# Substitutions in a minibinder against a YkgJ family cysteine cluster protein

The starting design is a 63-residue minibinder whose second and third helices lie against a mostly helical site on a YkgJ family cysteine cluster protein from Weeksellaceae. All structures and binding outcomes described here are computed, and none has been measured.

Target: MNNIEYEVLAKDVEDIANGFANCCKKGCAFCCYQMIEVYDFEKESIIVGLRKLSKEIRDEIRVNLDKWFDFFNANTPENKILDEHDTIQNFINISLTKKEKCPLLINNQCSIYANRPLTCRIHSVESSPGKCEADPYRQSSPKSNNLRSHVIQYIIELNLNKSELLFLPFLIAEEIKTNKKIKPLKKLYI

Starting design: SEAEERVDELEEEAEELDLDEENREIFESFIAAARKAAKEGDTKRYDHMVMLIEKMIEIQRAQ

Binder I26, F30 and L52 meet a hydrophobic patch that includes target I16, L147, V151 and Y154. Around it, binder E25, K44, R45 and K55 form salt bridges with target K143, E5, D12 and E157, respectively. Each trial modifies the baseline, the best design up to that point.

## Trial 1: R45D and L52W

In helix 3, R45 pairs with target D12 and touches V8, while L52 rests on target V151 and Y154. Predicted binding is much weaker, with no reliable placement of the binder. Aspartate could repel D12 and tryptophan could crowd the patch, but their effects cannot be separated.

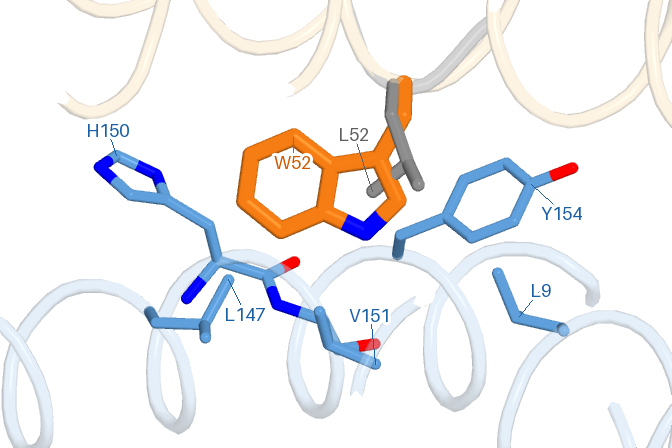
L52W, with the variant overlaid on the earlier pose near target L9, V151 and Y154 (old side chain gray, new orange, target residues blue). Each close-up shows one of several predicted models, with close polar atoms joined by dashes; the description keeps to bonds found in a majority of the models.

## Trial 2: N23E and K44E

N23 in helix 2 hydrogen-bonds to target H150, and K44 in helix 3 pairs with target E5. The predicted effect is strongly negative, and the binding mode becomes uncertain. Charge repulsion from E5 or a disturbed bond to H150 could be responsible.

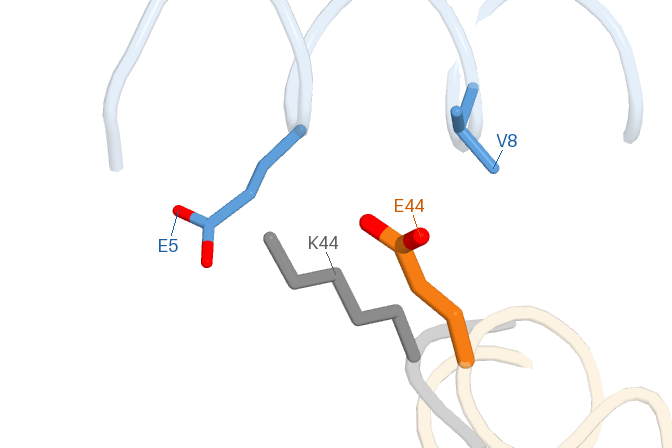
K44E beside target E5 and V8.

## Trial 3: H48K

H48, in helix 3, hydrogen-bonds to target Y154. Lysine is expected to hurt badly, leaving no trustworthy model of the complex. A flexible, charged chain probably cannot reproduce the fit and bonding geometry of the compact imidazole ring.

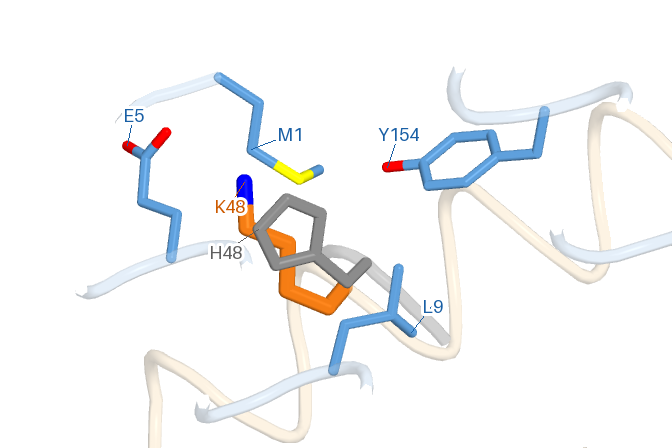
H48K among target M1, E5, L9 and Y154.

## Trial 4: M56N

M56, in helix 3, leans against target H150. The variant underperforms in silico by a wide margin. Asparagine keeps that contact and adds a hydrogen bond to H150, but binder H48 loses its bond to target Y154, and binder E22 and E25 no longer lie against target K143. The new bond apparently cannot make up for the loss of methionine's nonpolar reach.

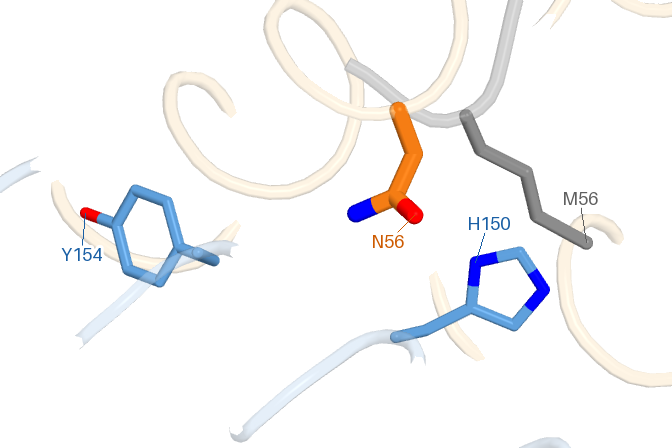
M56N near target H150 and Y154.

## Trial 5: E22D and A33L

Both positions are in helix 2, where E22 touches target P142 and K143 and A33 has no lasting target contact. Predicted binding is stronger, and both substitutions enter the baseline. D22 retains only K143, while L33 reaches target D12 and I16 as binder M49 draws back from D12. Leucine plausibly extends the hydrophobic surface, although neither substitution is tested alone.

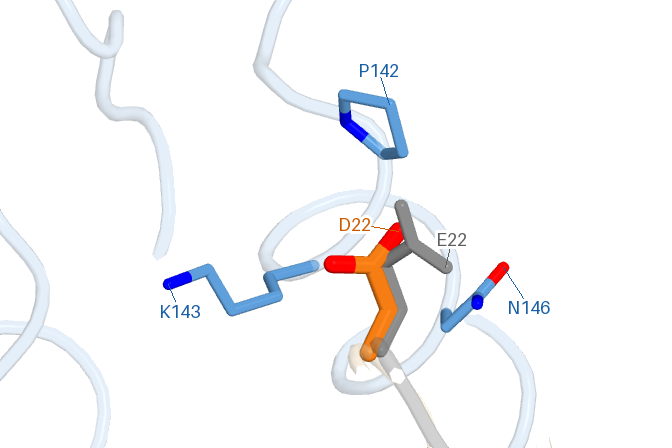
E22D near target P142, K143 and N146.

## Trial 6: M49L

M49, in helix 3, now only grazes target L9 and D12. Leucine outperforms it in silico and is carried forward. Its own contacts are just as marginal and do not explain the gain. Elsewhere, binder F30 reaches target V13 and binder H48 adds a hydrogen bond to target E5, so leucine may act by settling its neighbors.

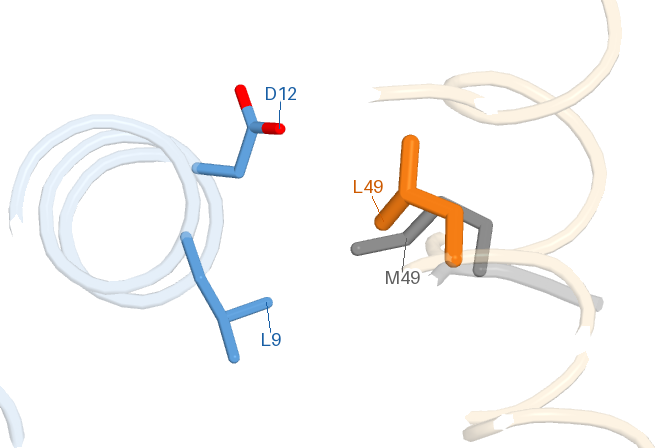
M49L beside target L9 and D12.

## Trial 7: E25A

In the baseline, E25 in helix 2 touches target F20 and forms a salt bridge with K143. The predicted effect of alanine is neutral, so glutamate stays. A25 still touches K143, and binder I26 picks up F20. The salt bridge appears dispensable, perhaps because water competes for it.

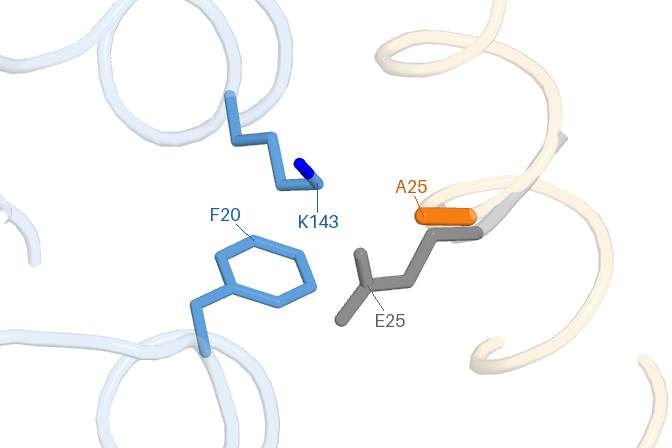
E25A near target F20 and K143.

## Trial 8: S29D

S29, in helix 2, sits against target I16. Predicted binding is about the same, and the baseline is unchanged. Aspartate keeps the I16 contact, while binder E25 loses target F20. The carboxylate finds no partner but can presumably remain solvated.

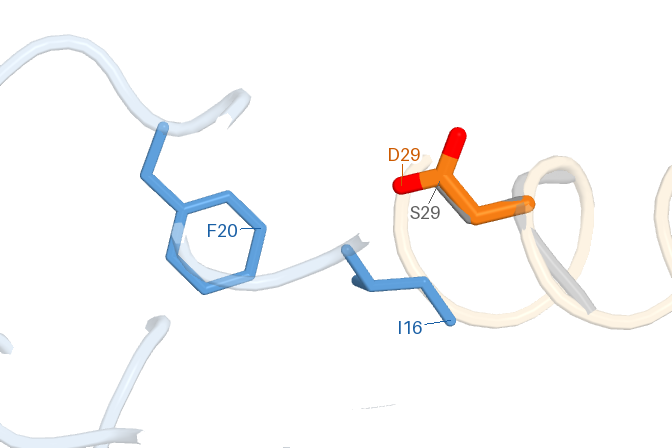
S29D near target I16 and F20.

## Trial 9: L49R

L49 lies just at the reach of target L9 and D12. Arginine is expected to hurt considerably. It forms a salt bridge with D12, but binder R45 loses its own to that residue, binder K44 loses its bridge to target E5, and binder F30 leaves target V13. The added charge seems to compete with an existing pair and unsettle the surroundings.

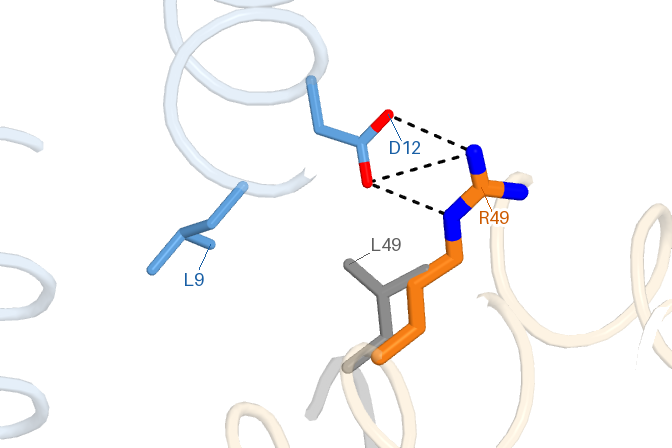
L49R beside target L9 and D12.

## Trial 10: I59R

I59, late in helix 3, brushes target Q153. The variant performs comparably in silico and is not adopted. Arginine lies along Q153, hydrogen-bonds to the backbone of target H150 and pairs with E157, against which binder K55 now packs less closely. At the interface edge, these polar contacts may only repay the cost of shedding water and ordering a long side chain.

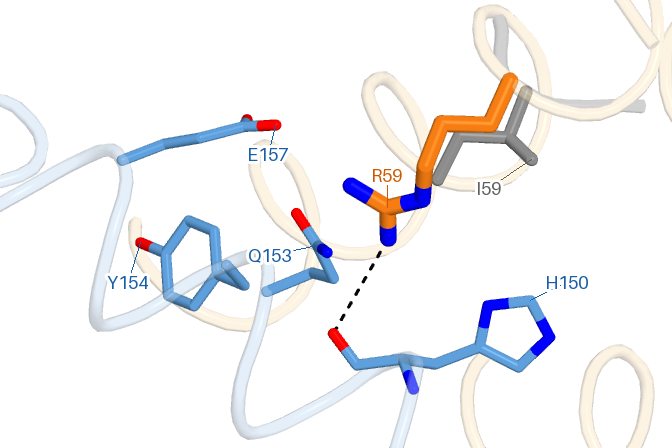
I59R among target H150, Q153, Y154 and E157.

## Trial 11: L52F

L52 nestles among target L9, V151 and Y154 in the baseline. With phenylalanine, predicted binding is far weaker. The ring exchanges L9 for target H150, while binder K44 and H48 lose their polar bonds to target E5. The pocket seems sized for leucine, consistent with the earlier result involving tryptophan.

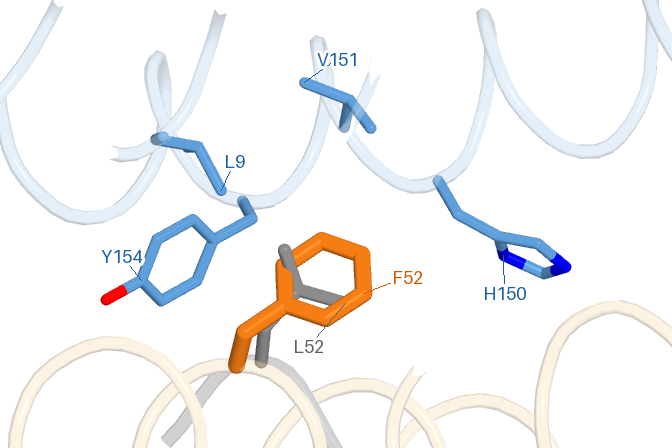
L52F among target L9, H150, V151 and Y154.

## Trial 12: H48Y

H48 now touches target M1 and hydrogen-bonds to both E5 and Y154. Tyrosine has a large negative predicted effect. It turns to target V8 and L9 and bonds to D12, abandoning histidine's partners, and binder L52 loses L9. As with lysine, a longer side chain appears unable to take over histidine's link between target helices.

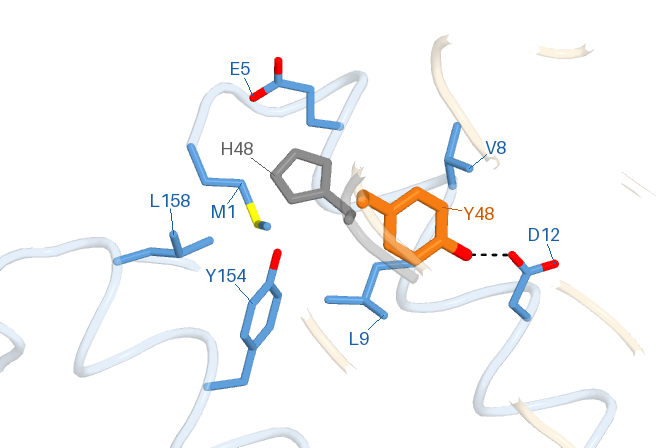
H48Y among target M1, E5, V8, L9, D12 and Y154.

## Trial 13: K55Y

K55, in helix 3, forms a salt bridge with target E157. Tyrosine underperforms in silico, though less severely than the preceding variant. It spreads over target Q153, Y154 and E157 without a charge pair, and binder K44 also loses its bridge to target E5. Charge complementarity probably matters more here than added surface.

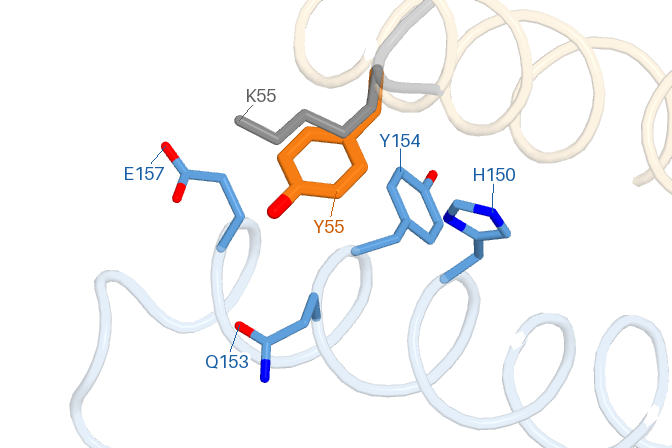
K55Y near target Q153, Y154 and E157.

## Trial 14: R45N

R45 reaches past target V8, which it touches, to pair with D12. Predicted binding is much weaker with asparagine. N45 holds no persistent contact, the binder shifts, and even distant binder N23 and E25 lose contacts. Arginine's length and charge likely anchor the pose, which also fits the earlier result involving aspartate.

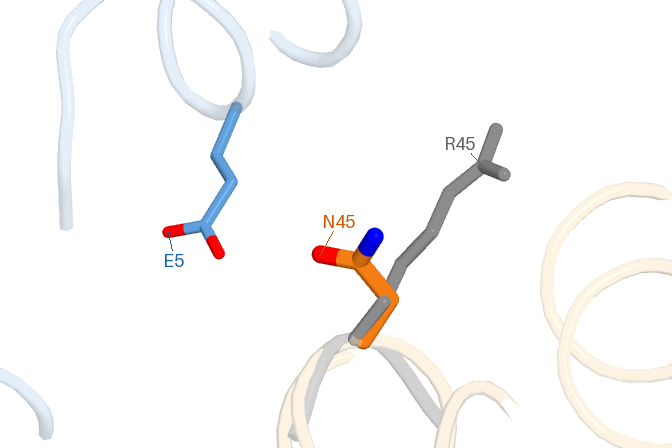
R45N near target E5, with the old binder overlaid on the new pose.

## Trial 15: L33H and L52W

L33 covers target D12 and I16, and L52 occupies its pocket by target L9, V151 and Y154. Together the substitutions are expected to hurt greatly, and no dependable binding mode emerges. Crowding at position 52 would agree with the phenylalanine result, but a polar histidine against I16 may also contribute.

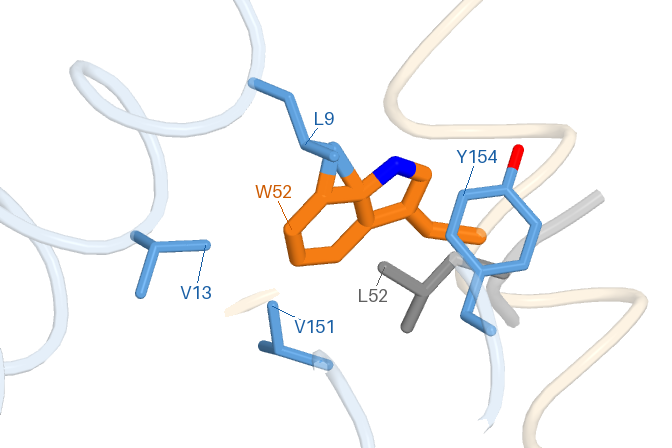
L52W among target L9, V13, V151 and Y154.

## Trial 16: I26T

I26, in helix 2, fits against target K143, N146 and L147. The predicted effect is sharply negative. Threonine retains only L147, and binder N23 loses its hydrogen bond to target H150. Although also β-branched, threonine is probably too small and polar to fill this space.

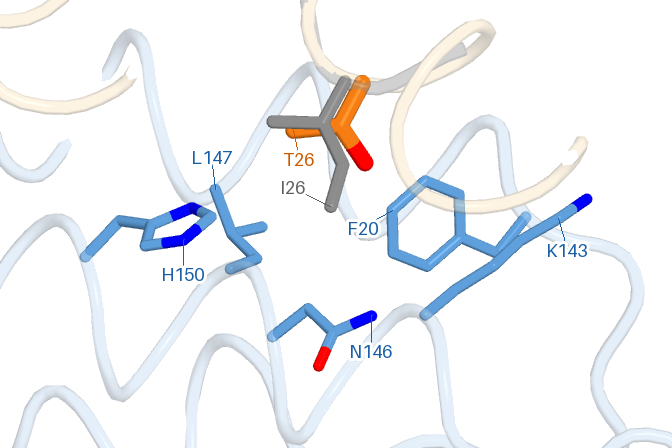
I26T near target K143, N146, L147 and H150.

## Trial 17: E25M

E25 still touches target F20 and pairs with K143. Predicted binding is essentially unchanged, and glutamate is retained. Methionine touches both residues, while binder D22 takes over the salt bridge to K143. As alanine suggested, this position does not seem to need a charge.

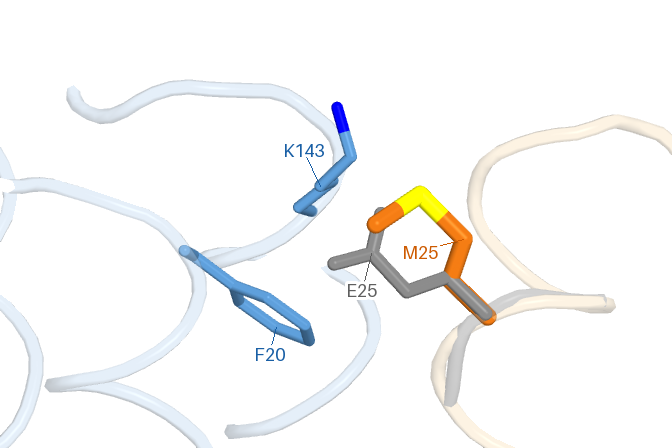
E25M near target F20 and K143.

## The final design

The best design is that of trial 6, carrying E22D, A33L and M49L. It far outperforms the starting design in silico, and its interface is modelled with confidence.

Final design: SEAEERVDELEEEAEELDLDEDNREIFESFIALARKAAKEGDTKRYDHLVMLIEKMIEIQRAQ

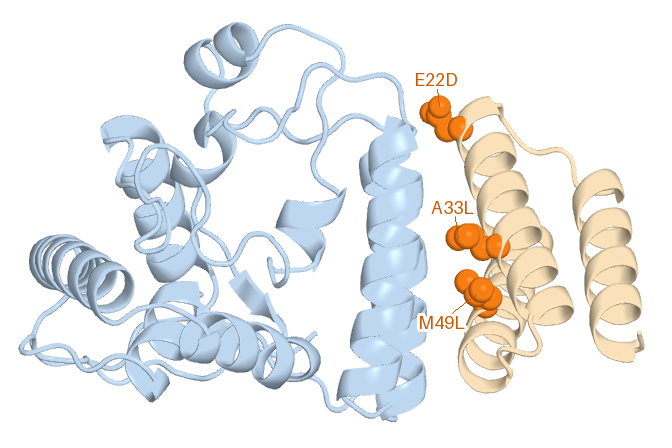
The final complex, with the target in pale blue, the binder in pale orange and side chains that differ from the start as orange spheres.

## What the target wants from a binder

The predictions favor closely fitted nonpolar side chains: binder I26 against target L147, L52 among target L9, V151 and Y154, and M56 on target H150. Binder F30, never varied, covers target V13, I16 and L147. Leucine is preferred at 49, and leucine at 33 is supported only together with D22.

Among polar residues, the predictions favor binder H48 linking target E5 and Y154, with R45 facing target D12 and K55 facing target E157. Binder N23 and K44 are reasonable to keep, though they were changed only as a pair. Positions 25, 29 and 59 tolerate the replacements tried without predicted gain.

The changes to avoid are aromatic rings at 52 or 55, longer side chains at 48, small polar residues at 26, 45 or 56, and a competing positive charge at 49. A new hydrogen bond or salt bridge brings no predicted benefit here when it displaces contacts that already fit.